Side-chain requirements of a nanobody against a bacterial peptidoglycan domain protein

A surface that mixes hydrophobic side chains with carboxylates poses a chemical problem: a binder must cover the former without stripping water from the latter and leaving them unpartnered. The target, a predicted peptidoglycan domain-containing protein from bacteria, presented such a site, with leucine, valine and tryptophan lying among glutamates on helices and adjoining loops.

Target sequence: MVETIIDDIIRREGNFINHPNDRGGPTKYGITAKTLGGWLHLGRLATSEEVAVLTEAEAREIYRHQYIVEPGFDAITHPALQALLVDSGVHSDPRTAVHWLQTALSVVADGVIGPKTLAAIAATDQNKLYRKVLAARVRHLGRLITNDPKQSVFAAGWMNRMAEFVEGTV

Starting nanobody: QVQLQESGGGLVQAGGSLRLSCAASGNTSSIIYMGWYRQAPGKEREFVAGIYEDVINYADSVKGRFTISRDNAKNTVYLQMNSLKPEDTAVYYCAAKLRADRELYWGQGTQVTVSS

All structures and effects on binding were estimates from a structure prediction model, presumably reasonable but never measured. Residues were numbered sequentially along each chain, without an antibody scheme. Each mutant was made from, and compared with, the best nanobody so far, termed the baseline.

Mutant 1. R99L and A100Y altered the CDR3 loop, where Arg99 had rested against target Ala57 and Glu58, and the Ala100 backbone had hydrogen-bonded to target His65. Introducing the pair gave a predicted improvement in binding, and it became the baseline. Leu99 kept the arginine's partners and, like Tyr100, reached target Glu61. Broader coverage of that helix probably helped, although neither mutation was isolated.

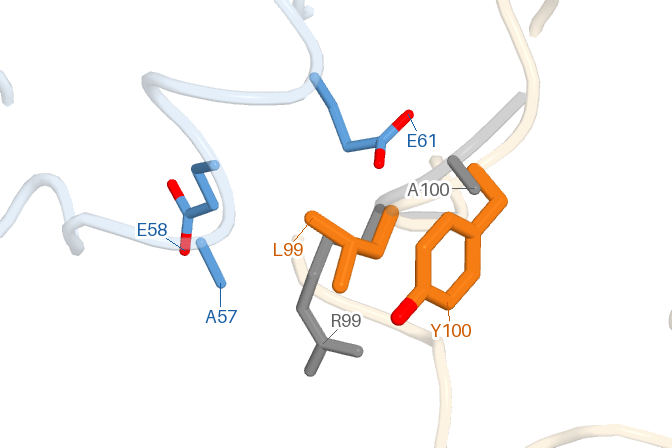
R99L and A100Y beside target Ala57, Glu58 and Glu61, with old side chains gray, new ones orange and target residues blue. Throughout, dashed lines are the polar contacts of just the one model drawn; the description keeps to bonds found in a majority of the models.

Mutant 2. L104A shortened a CDR3 leucine that had lain against target His41. The computed outcome was strongly negative for binding. No reliable pose emerged, suggesting that this version of the loop depended on the leucine's bulk.

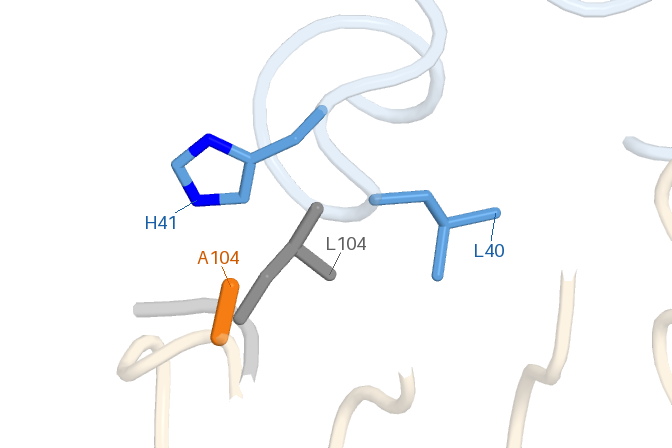
L104A overlaid on the baseline pose, near target Leu40 and His41.

Mutant 3. Y33N and L99F replaced CDR1 Tyr33, which had touched target Leu42, and Leu99, which had spanned target Ala57, Glu58 and Glu61. What they produced was much weaker predicted binding. The nanobody could not be placed with confidence; lost aromatic packing at position 33 or crowding at 99 could have been responsible.

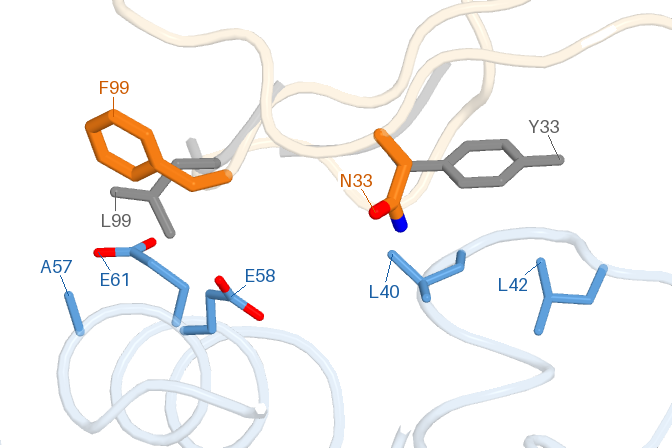
Y33N and L99F overlaid on the baseline pose, near target Leu42, Ala57, Glu58 and Glu61.

Mutant 4. E53T and E103Y removed two carboxylates: Glu53 of CDR2 had contacted target Val53, close to the like charge of target Glu58, while Glu103 had grazed target His41. Modelled binding was essentially unaffected, and neither mutation was kept. Thr53 and Tyr103 touched the same residues as before, so relieving the apparent repulsion seemed insufficient in this pairing.

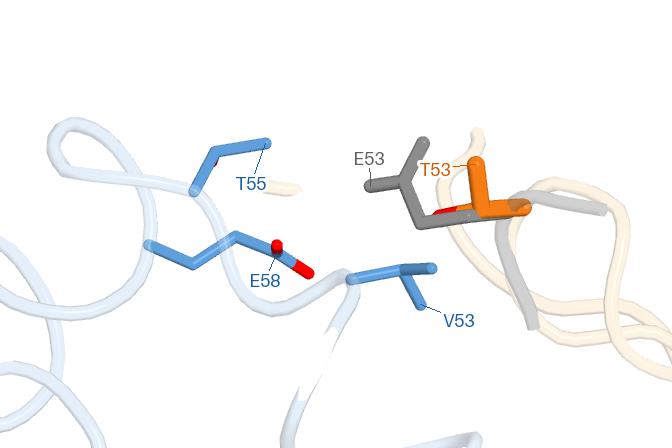
E53T beside target Val53, Thr55 and Glu58.

Mutant 5. N57T and L104Q changed CDR2 Asn57, which had leaned on target Arg44 and hydrogen-bonded to target Glu50, and Leu104, the neighbour of target His41. Relative to the baseline, they were predicted to disfavor complex formation severely. No dependable pose remained. Threonine may have been too short for the hydrogen bond, or glutamine too polar to replace leucine.

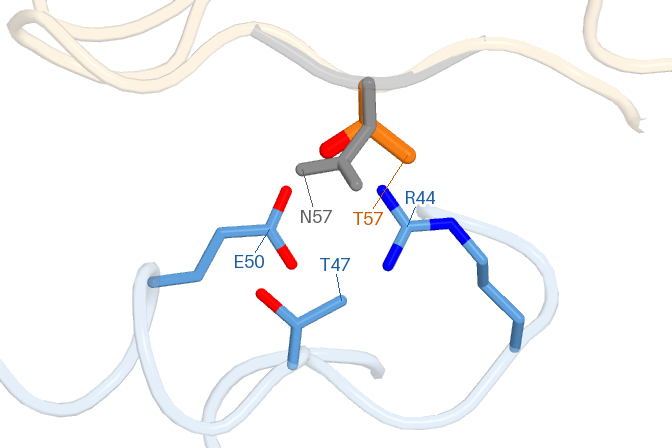
N57T overlaid on the baseline pose, near target Arg44, Thr47 and Glu50.

Mutant 6. Y100F removed the hydroxyl from the ring that had lain on target Glu61. Predicted binding moved sharply downward, and the pose became uncertain. The hydroxyl apparently mattered, although the tyrosine's contacts did not explain why.

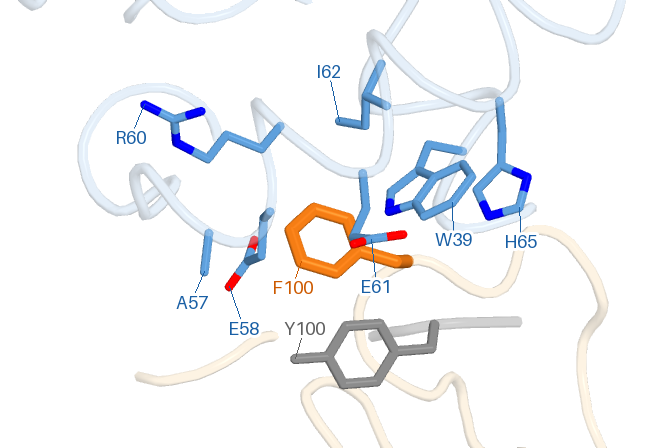
Y100F overlaid on the baseline pose, near target Trp39, Glu61 and His65.

Mutant 7. N57W put an indole in place of the small amide that had engaged target Arg44 and Glu50. Introducing it brought a steep decline in expected binding. No convincing complex formed, consistent with a position suited to a compact hydrogen-bonding group.

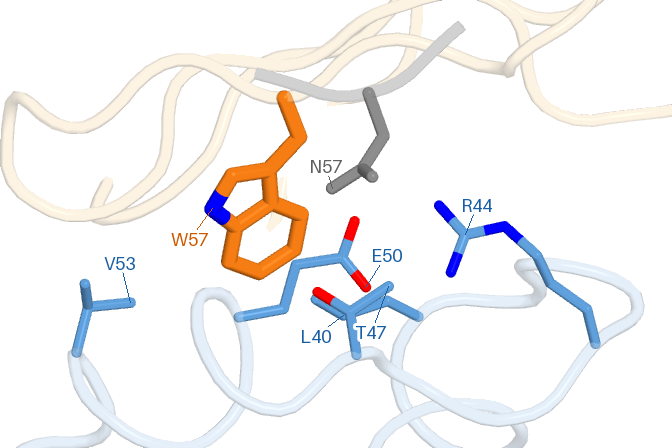
N57W beside target Arg44, Thr47 and Glu50.

Mutant 8. V55R and D101E altered CDR2 Val55, which had nestled against target Glu49, Glu50 and Val53, and Asp101, which had only brushed target Trp39. Against the baseline, the computed result was heavily negative, with no trustworthy pose. Arginine may have been too large despite the nearby acids, though an effect of Glu101 on the loop was not excluded.

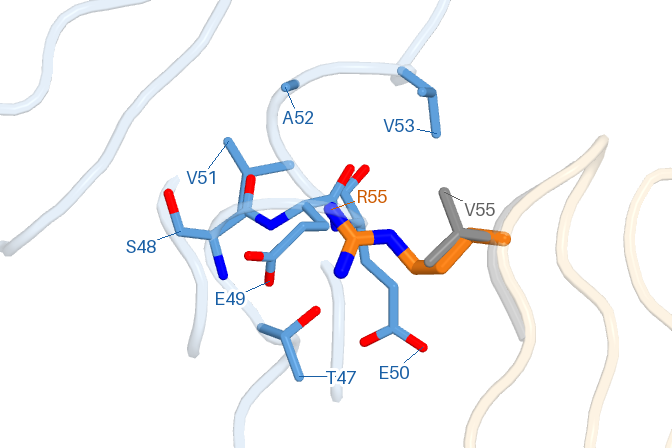
V55R overlaid on the baseline pose, near target Glu49, Glu50 and Val53.

Mutant 9. E53R reversed the charge of the residue lying on target Val53 near target Glu58. It produced tighter predicted binding and was carried forward. Arg53 retained the valine contact and added a hydrogen bond to target Thr55 and a salt bridge to target Glu58. Since the mutant bearing neutral threonine had gained nothing, these new bonds probably mattered more than the loss of repulsion.

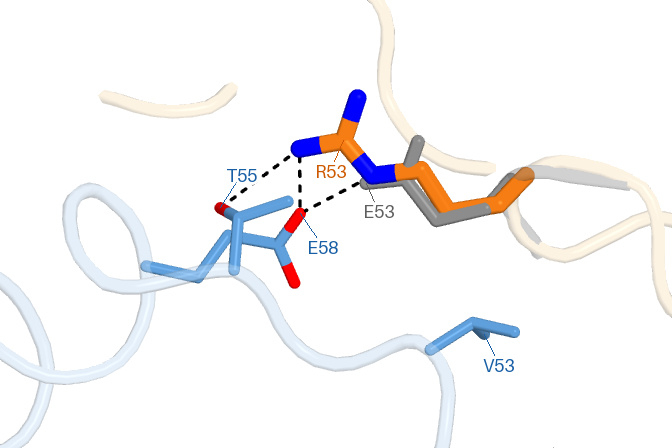
E53R beside target Val53, Thr55 and Glu58.

Mutant 10. L99R and Y100G replaced the residues that had together covered target Ala57, Glu58 and Glu61. Modelled binding suffered greatly. Arg99 scarcely reached target Glu61, to which Gly100 made a backbone hydrogen bond, and binder Lys97 left target His41. New contacts from binder Tyr33 and Phe47 to target Leu40 and Arg44, respectively, apparently could not offset the lost CDR3 packing.

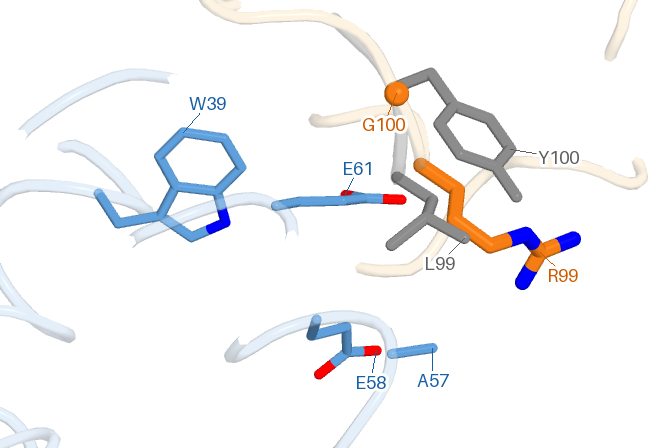
L99R and Y100G beside target Trp39, Ala57, Glu58 and Glu61.

Mutant 11. E103S exchanged the glutamate that had skimmed target His41 for a small neutral residue. In the prediction, it left complex formation about as it was, and the baseline stood. Ser103 was equally peripheral, suggesting that this side chain contributed little.

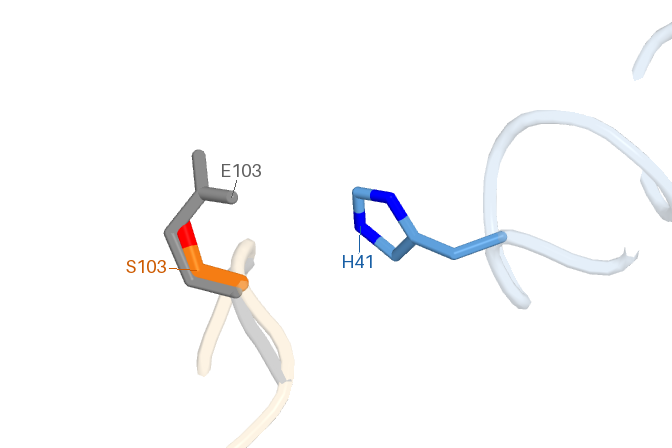
E103S beside target His41.

Mutant 12. R102P and E103P placed consecutive prolines in CDR3. Arg102 had formed a salt bridge with target Glu70 and a backbone hydrogen bond to target His41, which Glu103 had hardly touched. Predicted binding moved in neither direction, and the pair was not retained. Pro102 preserved the backbone bond and met target His65, Pro103 stayed marginal, and binder Lys97 lost target His41. The salt bridge thus appeared replaceable.

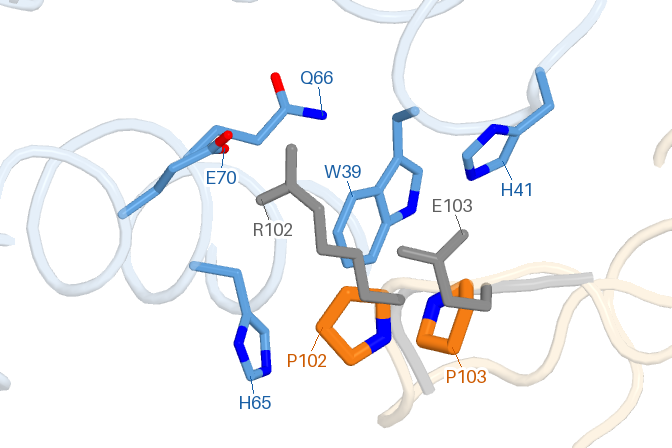
R102P and E103P beside target Trp39, His41, His65 and Glu70.

Mutant 13. I32P replaced a CDR1 isoleucine that had touched target Trp39, Leu40 and Glu58. Introducing it gave no real shift in expected binding, so the baseline remained. Pro32 kept only the glutamate contact, while binder Lys97 and Leu99 parted from target His41 and Glu61, respectively. A new hydrogen bond from binder Arg53 to the backbone of target Val53 may have compensated.

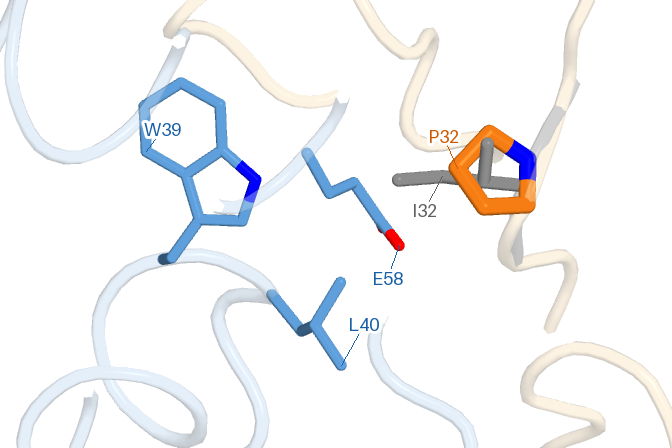
I32P beside target Trp39, Leu40 and Glu58.

Mutant 14. Y52E changed the CDR2 tyrosine that had sat among target Leu36, Leu40, Glu50, Val53 and Glu58, hydrogen-bonding to the last. The computed outcome was strongly unfavorable, and no clear pose was found. Glutamate presumably left the hydrophobic patch uncovered while bringing negative charge between two acids.

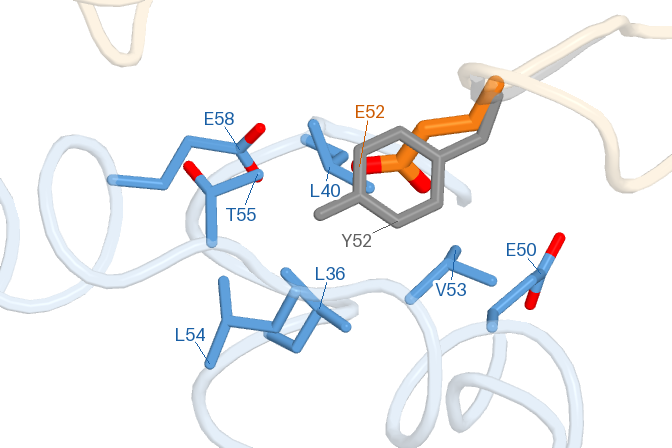
Y52E overlaid on the baseline pose, near target Leu36, Leu40, Glu50, Val53 and Glu58.

Mutant 15. I32V trimmed the residue adjoining target Trp39, Leu40 and Glu58, while Y52K replaced the ring between target Glu50 and Glu58. Together they produced far weaker predicted binding, without a credible pose. As position 32 had tolerated proline, the likelier cause was that lysine, despite its complementary charge, could not substitute for the ring.

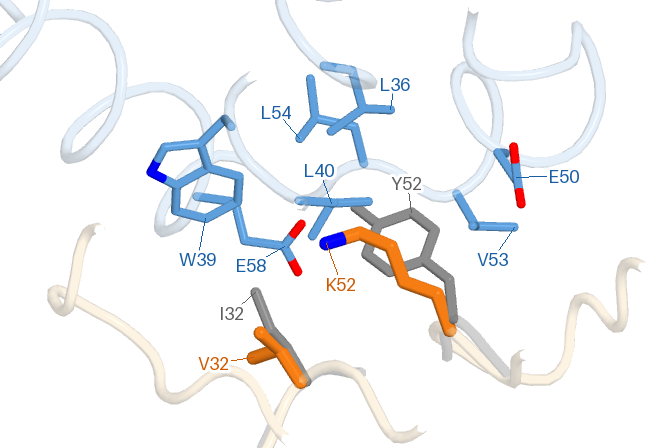
I32V and Y52K overlaid on the baseline pose, near target Trp39, Leu40, Glu50 and Glu58.

Mutant 16. K97G and Y100F altered Lys97, which had lain along target Trp39 and His41, and Tyr100, which had covered target Glu61. Expected binding suffered badly. Gly97 made no persistent contact, whereas Phe100 still met the glutamate. Lost lysine packing may have contributed, but Y100F alone had already been very damaging.

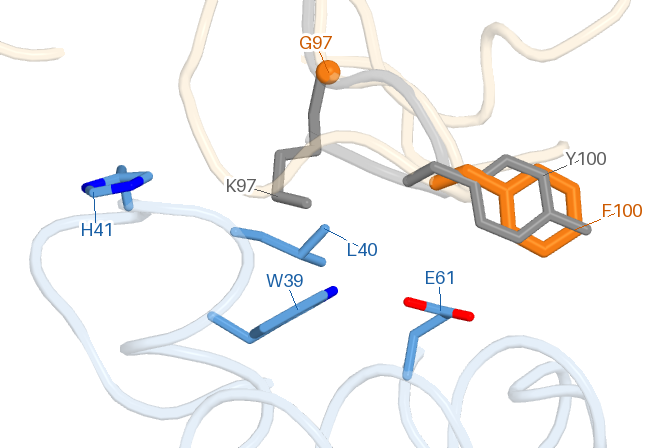
K97G and Y100F beside target Trp39, Leu40, His41 and Glu61.

Mutant 17. R102P and L104A replaced the arginine that had bonded to target Glu70 and His41, and the leucine that had abutted that histidine. Relative to the baseline, the pair was predicted to favor complex formation and was adopted. Pro102 lay against target Trp39 and His65 with its backbone bond intact, and Ala104 still touched target His41. In the binder framework, Tyr37 gained packing and a hydrogen bond to the backbone of target Leu42, and Phe47 met target Arg44. Given the result of mutant 2, alanine probably suited only the altered context, which now included Pro102 and Arg53.

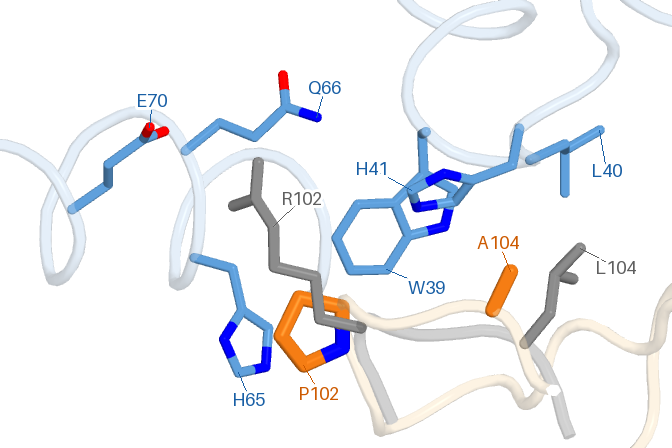
R102P and L104A beside target Trp39, His41, His65 and Glu70.

Mutant 18. Y52D and L99I changed the tyrosine that had covered target Leu36, Leu40 and Val53, and the leucine lying on target Glu58 and Glu61. Predicted binding went steeply downward, leaving no well-defined complex. Loss of the ring again offered the simplest explanation, although the effect of isoleucine was not separated.

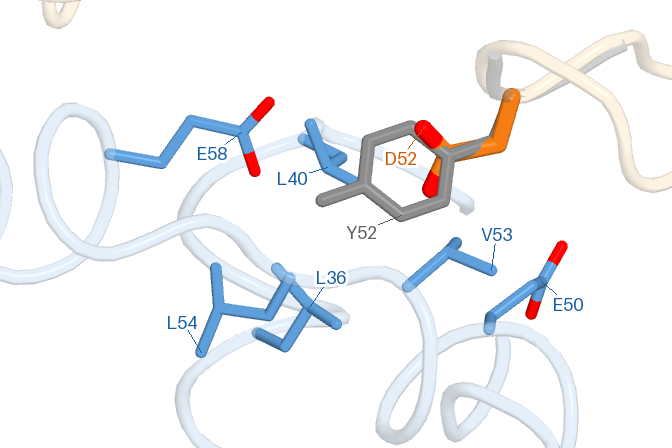
Y52D overlaid on the baseline pose, near target Leu36, Leu40, Glu50, Val53 and Glu58.

The best design was mutant 17, which carried E53R, R99L, A100Y, R102P and L104A. Its interface was modelled with confidence, and its predicted binding far exceeded that of the starting nanobody.

Final nanobody: QVQLQESGGGLVQAGGSLRLSCAASGNTSSIIYMGWYRQAPGKEREFVAGIYRDVINYADSVKGRFTISRDNAKNTVYLQMNSLKPEDTAVYYCAAKLLYDPEAYWGQGTQVTVSS

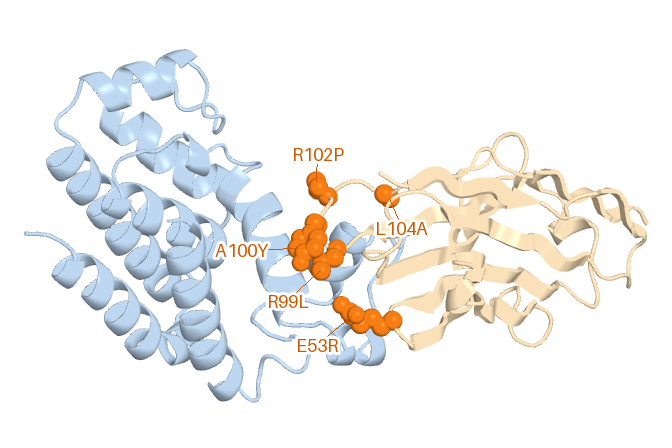
The final complex, with the target pale blue, the binder pale orange and side chains differing from the start as orange spheres.

Overall, the predictions favored a CDR2 with tyrosine at 52, covering the target's hydrophobic patch and hydrogen-bonding to its Glu58, and arginine at 53, pairing with the same acid. Beside them, a compact nonpolar residue appeared to suit 55 and a small amide 57. In CDR3 they favored Leu99 and Tyr100, hydroxyl included, against the helix bearing target Glu61, with Lys97 and the combination of Pro102 and Ala104 around target Trp39 and His41. Binder Tyr33, Tyr37 and Phe47 covered the adjoining target loop, while binder positions 32 and 103 tolerated change. The predictions argued against charged residues at 52, bulk at 57 and probably 55, and shortening 104 without accompanying changes. Despite the site's many glutamates, added positive charge was favored only where it formed specific bonds and preserved the existing packing.